# Mutating a minibinder against dihydroneopterin aldolase

The surface covered by the binder is a lysine-rich patch of dihydroneopterin aldolase from Campylobacterales, formed by a short stretch of strand with neighbouring loops and helices. The binder is a helical protein of 64 residues.

Target sequence: MKISIKKLTFKSIIGILDFEREKKQKVVVDLSFEYDFRNDEFINYAEVSKLIKTTMKNKKYYLLEDAIKDISSLLYEKYSIKNLKLKISKPDILKDCIVSLSL

Starting binder sequence: NNMTFEESMDAIEHALDTLDDKKAARYMREEFGFSDADIAEILRLHNTGKDDENDAFTAKLLGQ

Co-folded model of the target and the binder:
């Protein structure tokens, strides 16, 4: 079984620039992962979405690299999943493009 | 409205996360009857990343 969560959108403090430390910006997270739907084991995608948002808001990451590594590790620790695809985007940081980091 | 406390907190967070300040303010005024002064404080705390303080402030407005 595969879960896809697309365009998970919220605002958080993220980045190293002075204005990024002082004011929230839009963050968009896209993810998918595989899990074995066996013995009535399932994954609550609303819980996954909330964990990502809460972690990002609490940690106030400086680097997208640290955010993506930490979120990936948390998902693998809490859920029996494989083949995680994870993308974190800062769509408003540049006027002419969307900046994102993927695992 | 007939939302629970938790549903109200989640709805306000969702509005703050997904709407611009003008639309979020309109939503809070229309759905919860918050004053303009209280809405301004919610937006200030939200936009500056003071999430724990904003949660405490908003909870008081909802009667907690």
């Amino acid at each position: 079984m595969k879960i896809s969560i697309k365009k998970l959108t919220f605002k958080s403090i993220i980045g190293i620039l002075d204005f990024e430390r002082e004011k929230k910006q839009k963050v968009v997270v896209d993810l998918s992962f595989e899990y074995d739907f066996r013995n009535d084991e399932f994954i609550n995608y609303a819980e996954v979405s909330k964990l990502i948002k809460t972690t990002m808001k609490n940690k106030k990451y400086y680097l997208l690299e640290d955010a993506i590594k930490d979120i990936s590790s948390l998902l693998y620790e809490k859920y029996s999943i494989k083949n995680l695809k994870l993308k974190i985007s800062k769509p408003d940081i540049l006027k002419d493009c969307i900046v994102s980091l993927s695992l | 409205n007939n939302m629970t406390f938790e549903e109200s907190m989640d709805a306000i967070e969702h509005a703050l996360d997904t709407l611009d300040d003008k639309k979020a303010a309109r939503y809070m005024r229309e759905e919860f009857g918050f004053s303009d002064a209280d809405i301004a404080e919610i937006l200030r705390l939200h936009n500056t990343g003071k999430d724990d303080e904003n949660d405490a402030f908003t909870a008081k407005l909802l009667g907690q």

All structures and outcomes here are computed, so each change in binding is a prediction rather than a measurement.

In the starting model, binder E13 and D17 form salt bridges with target K57. D17 also rests against target F10 and hydrogen-bonds to the backbone of target K11, while L16 and L19 make backbone hydrogen bonds to K11. Binder H46 packs against target K11 and K24 and hydrogen-bonds to the latter. Target K24 also shares a backbone-to-backbone hydrogen bond with N47 and a salt bridge with D51. Binder G49 makes a backbone hydrogen bond to target K60.

Each step applies three binder mutations to the incumbent, the best design so far.

## Step 1: E13T, L16D, D17Y

The predicted effect of these mutations is negative. Both salt bridges to target K57 disappear, Y17 finds no steady partner, and D16 merely grazes target K53. The binder shifts, losing hydrogen bonds to target K11. New contacts, including a salt bridge from binder D10 to target K50, apparently fail to compensate. The starting design stays.

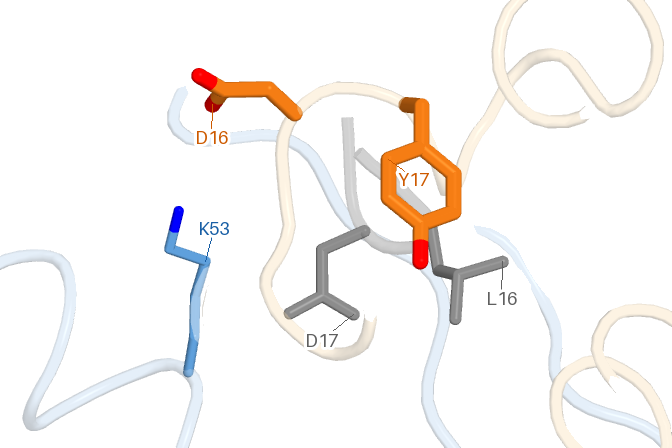
D17Y and L16D near target K53, with the old binder laid onto the new pose; old side chains are gray, new ones orange and target residues blue. Dashes in these pictures mark polar contacts in a single prediction; the description keeps to bonds found in a majority of the models.

## Step 2: E13L, L16I, D17R

This combination is expected to reduce affinity sharply, and the binder can no longer be placed reliably. Both acids facing target K57 are removed, and arginine may add repulsion there. The incumbent is unchanged.

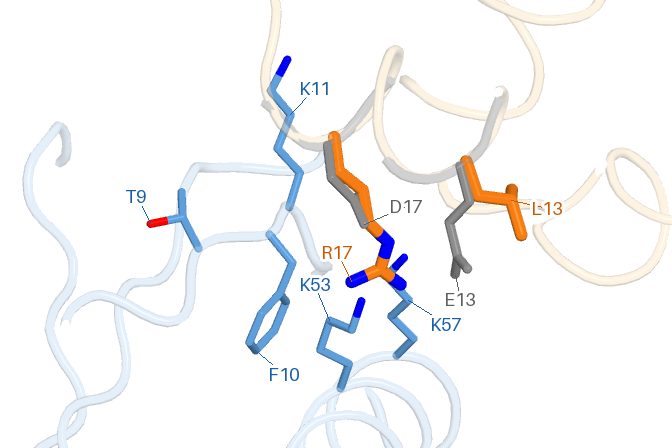
D17R and E13L, laid onto the earlier pose, with target F10, K11 and K57.

## Step 3: L19M, E31R, H46F

These mutations are predicted to be strongly beneficial. In helix 3, F46 gives up histidine's hydrogen bond but still packs against target K11 and K24, whose long hydrocarbon stems plausibly suit a nonpolar ring. M19 keeps the loop's backbone bond, and position 31 has no steady target contact before or after. Credit cannot be assigned to one mutation, and all three enter the new incumbent.

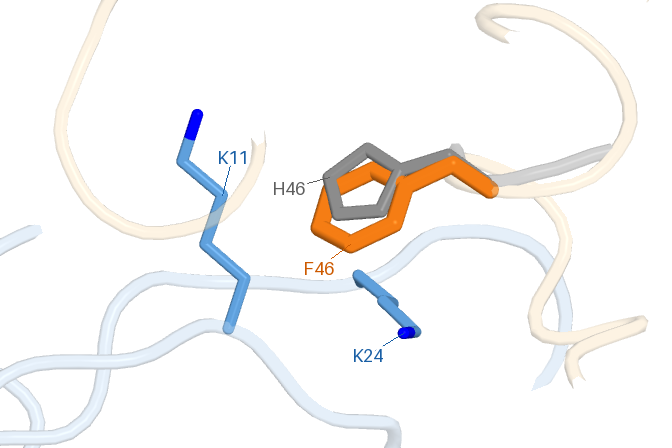
H46F with target K11 and K24.

## Step 4: M19Q, G49Q, D51Q

The three glutamines are expected to hurt badly and are discarded. No dependable pose emerges. Q51 lacks the charge that paired with target K24, and replacing glycine may strain the loop that reaches target K60.

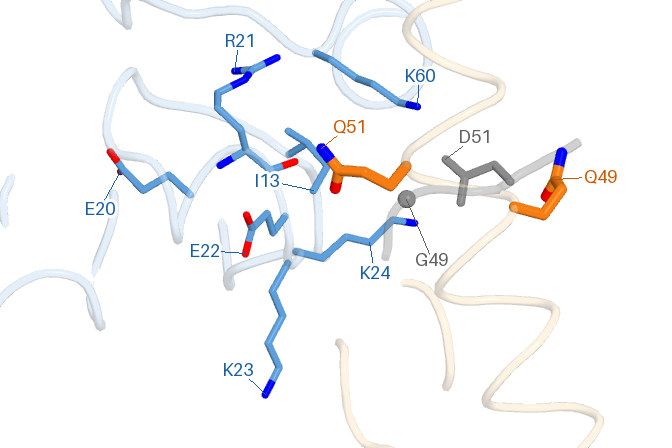
G49Q and D51Q, laid onto the earlier pose, with target K24 and K60.

## Step 5: E13D, F46L, T48V

The predicted effect is strongly negative, with the binder's placement uncertain. Aspartate shortens the reach toward target K57, leucine removes the flat ring, and valine replaces a threonine that only brushed target I13 and E22. Any of these could contribute, and none is kept.

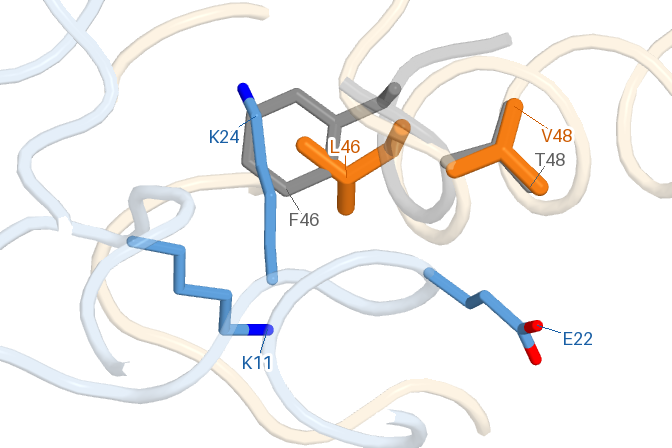
F46L and T48V with target K11, E22 and K24.

## Step 6: E13L, F46H, N47Q

A large loss of affinity is predicted, and the incumbent stands. Histidine returns to position 46, the salt bridge from E13 is removed, and the residue pairing with the backbone of target K24 is lengthened. Without a trustworthy pose, this reversion cannot establish the value of F46 alone.

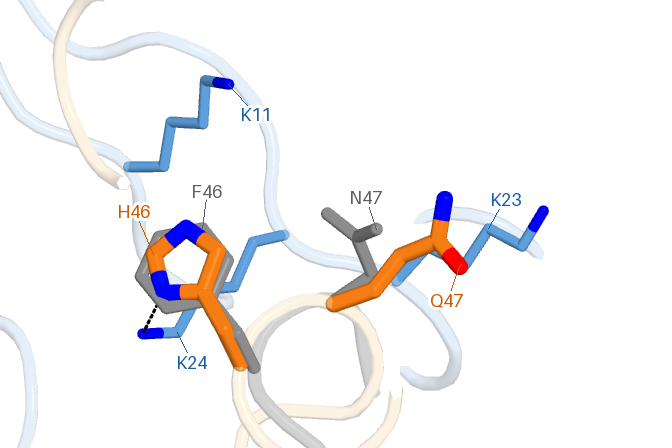
N47Q and F46H with target K11, K23 and K24.

## Step 7: D17N, G49K, D51S

This set is predicted to be highly deleterious and is dropped. It yields no convincing arrangement, perhaps because it neutralizes the partners of target K57 and K24 while adding a positive charge near target K60.

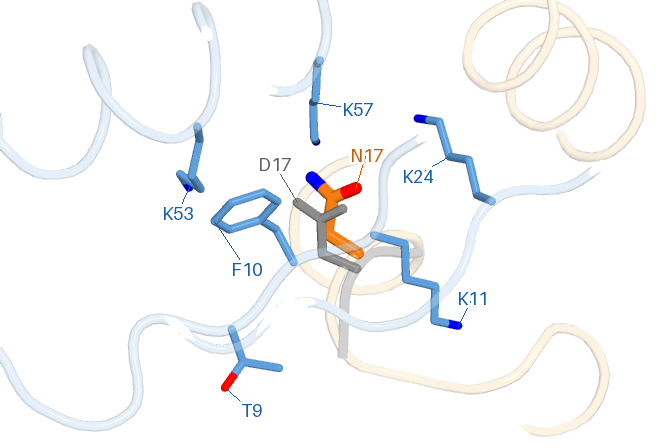
D17N, laid onto the earlier pose, with target F10, K11 and K57.

## Step 8: D10S, E13G, D51S

These mutations are expected to hurt considerably, leaving the pose unresolved and the incumbent in place. Three acids are lost, of which E13 and D51 made salt bridges. Glycine may also weaken helix 1.

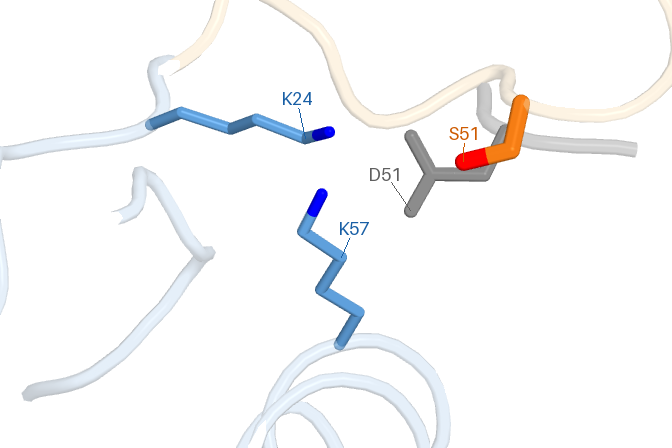
D51S with target K24 and K57.

## Step 9: E13Y, D17Y, F46W

The predicted effect of this aromatic trio is strongly negative, so it is set aside. No reliable complex is modelled. Tyrosines cannot replace the salt bridges to target K57, and tryptophan may be too bulky for the space F46 occupies.

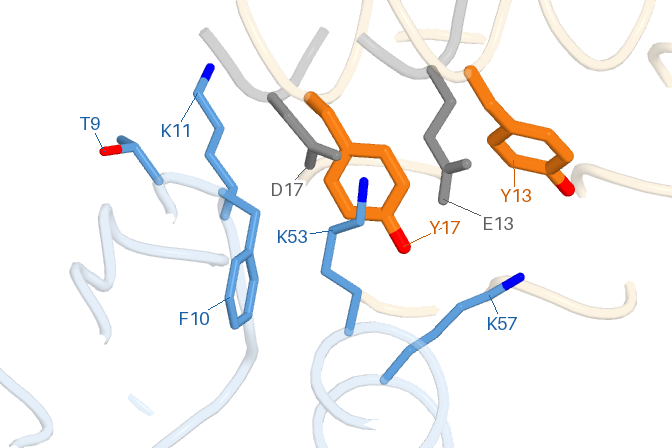
D17Y and E13Y with target F10, K11 and K57.

## Step 10: E13V, A40D, N54H

Together these are expected to enhance affinity, and they form the new incumbent. V13 only skims target K57, so the salt bridge from E13 appears dispensable in this setting, where D17 still pairs with that lysine. Positions 40 and 54 have no steady target contact before or after. The contacts do not explain the gain.

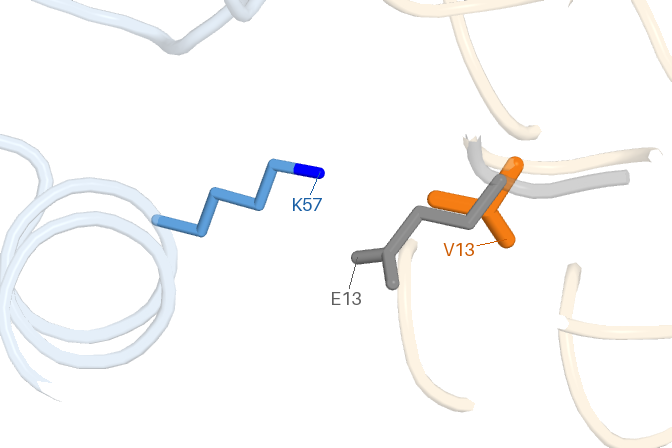
E13V with target K57.

## Step 11: D17W, F46R, G49E

Predicted affinity falls steeply, and no pose can be trusted. Tryptophan removes the remaining salt bridge to target K57, arginine introduces positive charge by target K11 and K24, and glutamate replaces the flexible loop glycine. The incumbent is retained.

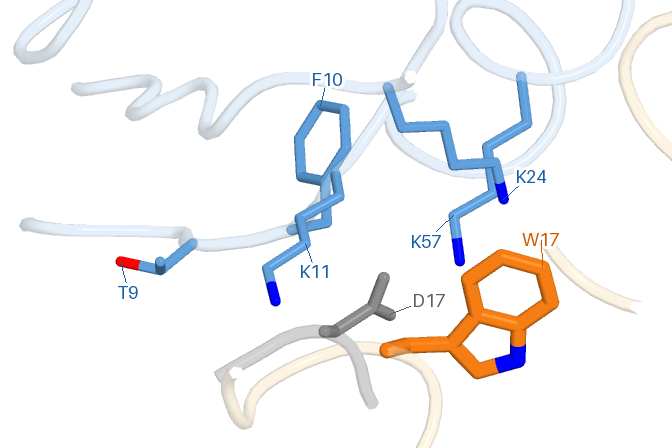
D17W, laid onto the earlier pose, with target F10, K11 and K57.

## Step 12: F5L, N47R, F57Y

These mutations are predicted to be markedly deleterious and are rejected. R47 preserves the backbone pairing with target K24 but brings its charge close to target K11, and F46 loses its packing against K11. Repulsion is a plausible cause, although binder positions 5 and 57, which lack steady target contacts, could act through the fold.

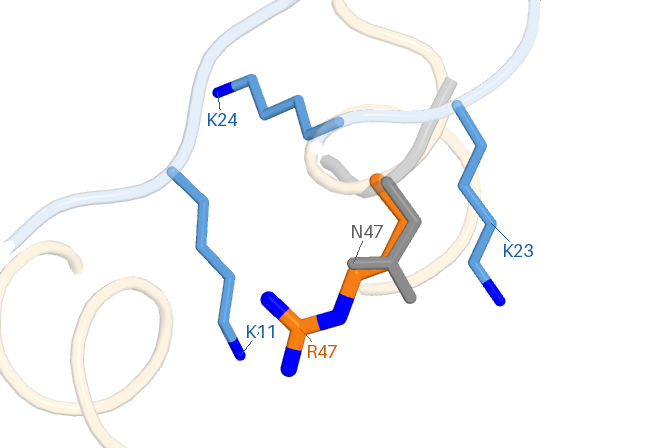
N47R with target K11, K23 and K24.

## Step 13: D17K, M19Q, G49E

The combination is expected to hurt greatly and is not adopted. Its placement is doubtful. K17 reverses the charge facing target K57, a likely liability, while the other mutations alter loop residues that bond to target K11 and K60 through the backbone.

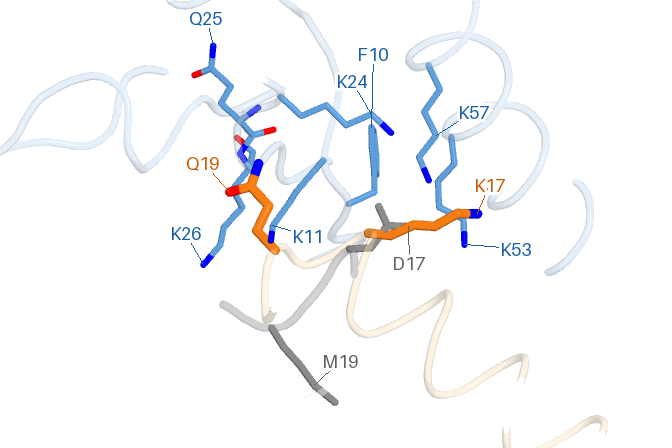
D17K and M19Q, laid onto the earlier pose, with target F10, K11 and K57.

## Step 14: M19Q, F46Q, D51E

A strongly negative effect is predicted, with no credible pose, and the incumbent holds. Two nonpolar side chains become polar, probably weakening the packing at position 46. E51 keeps its charge but may present it differently to target K24.

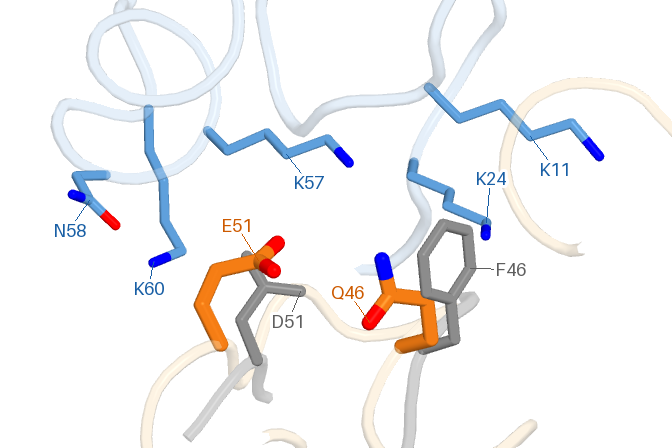
D51E and F46Q with target K11 and K24.

## Step 15: D17N, F46Y, D51N

These conservative mutations are expected to reduce affinity greatly and are discarded. Y46 packs as F46 did. N17 still lies against target F10 but loses the bond to target K11 and the salt bridge to target K57. N51 trades its salt bridge for a hydrogen bond to target K24, and also packs against K57 and bonds to its backbone. Neutral contacts thus seem poor substitutes for charge pairs here.

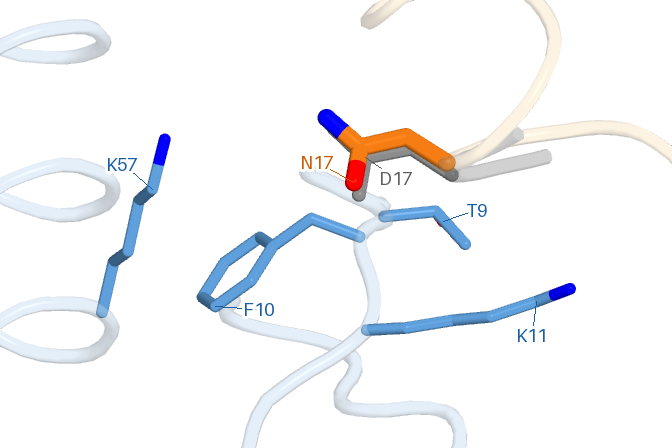
D17N with target F10, K11 and K57.

## Step 16: L16Y, D17E, F46Y

This set is predicted to be severely deleterious, and the incumbent remains. The pose is uncertain even though charge is conserved. Glutamate may be too long to reproduce the three contacts of D17, but either tyrosine could also be responsible.

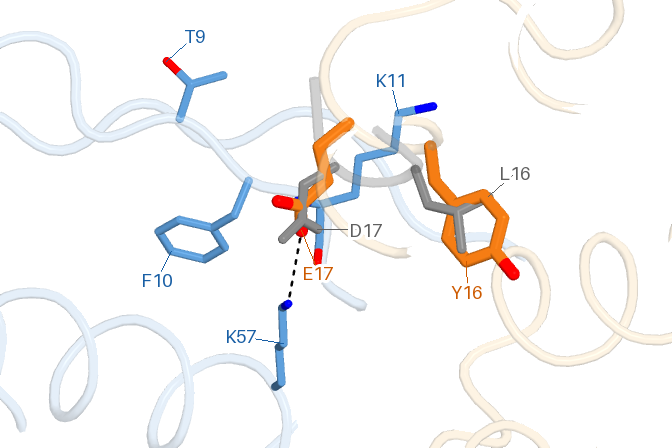
D17E and L16Y with target F10, K11 and K57.

## Step 17: N1G, D10F, T48R

The predicted effect is heavily negative, and none of these is carried forward. Positions 1 and 10 had no steady target contact, and T48 lay only lightly against target I13 and E22. With no reliable pose, the cause is unclear, though the added net positive charge may suit this surface poorly.

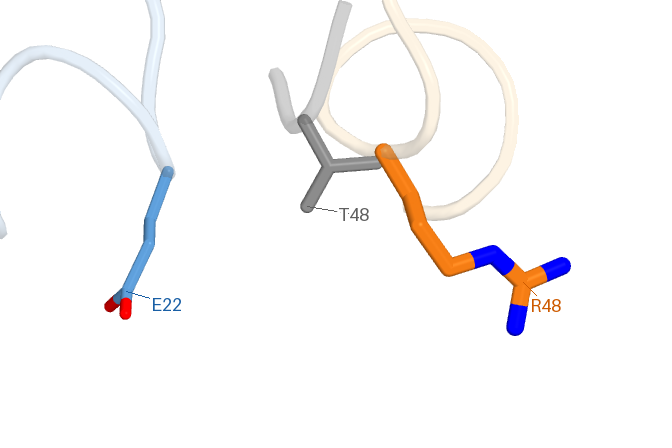
T48R, laid onto the earlier pose, with target E22.

## Step 18: L16I, M19R, D51E

These mutations are expected to hurt substantially, leaving the incumbent unchanged. I16 and R19 keep the backbone bonds to target K11, and E51 keeps the salt bridge to target K24. The contacts therefore do not account for the loss; arginine's charge or altered geometry may contribute.

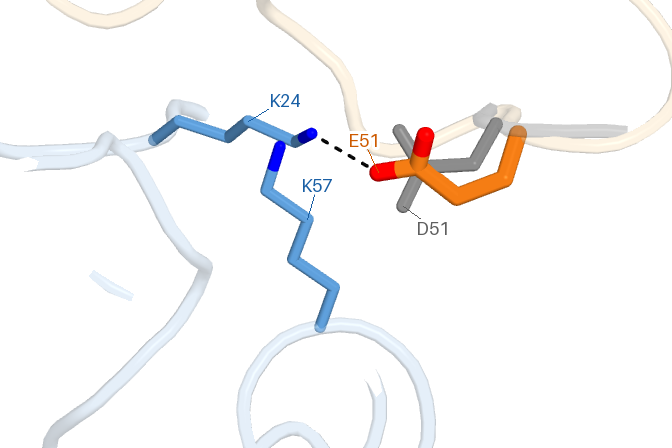
D51E with target K24 and K57.

## The resulting design and what the target wants

The best design comes from step 10 and carries E13V, L19M, E31R, A40D, H46F and N54H. Its interface is modelled with confidence, and its predicted binding is far better than that of the starting design.

Final binder sequence: NNMTFEESMDAIVHALDTMDDKKAARYMRERFGFSDADIDEILRLFNTGKDDEHDAFTAKLLGQ

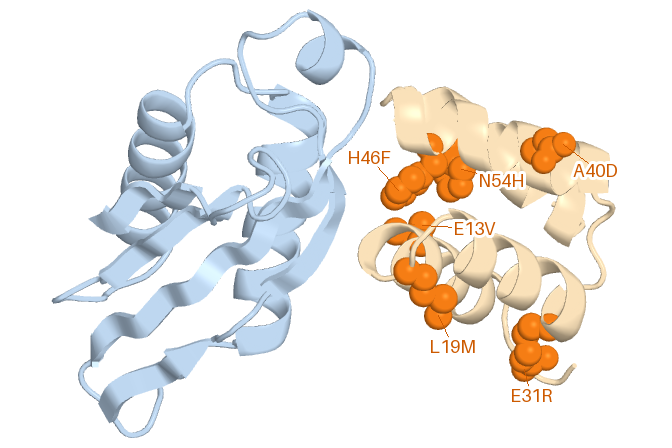
The final complex, with the target pale blue, the binder pale orange and side chains that differ from the start as orange spheres.

The predictions favor aspartates at binder positions 17 and 51, paired with target K57 and K24, and phenylalanine at 46, lying against target K11 and K24. D17 also touches target F10 and the backbone of K11. Backbone hydrogen bonds complete the interface: L16 and M19 to target K11, N47 to target K24, and G49 to target K60. The favored side chains there are nonpolar at 16 and 19, neutral and polar at 47, and glycine at 49. Position 13 can accept valine and need not be acidic.

The predictions disfavor adding positive charge near the target's lysines, neutralizing or lengthening either key aspartate, and replacing F46 or G49. Because mutations always come in threes, these preferences are inferences from combinations rather than effects isolated at single positions.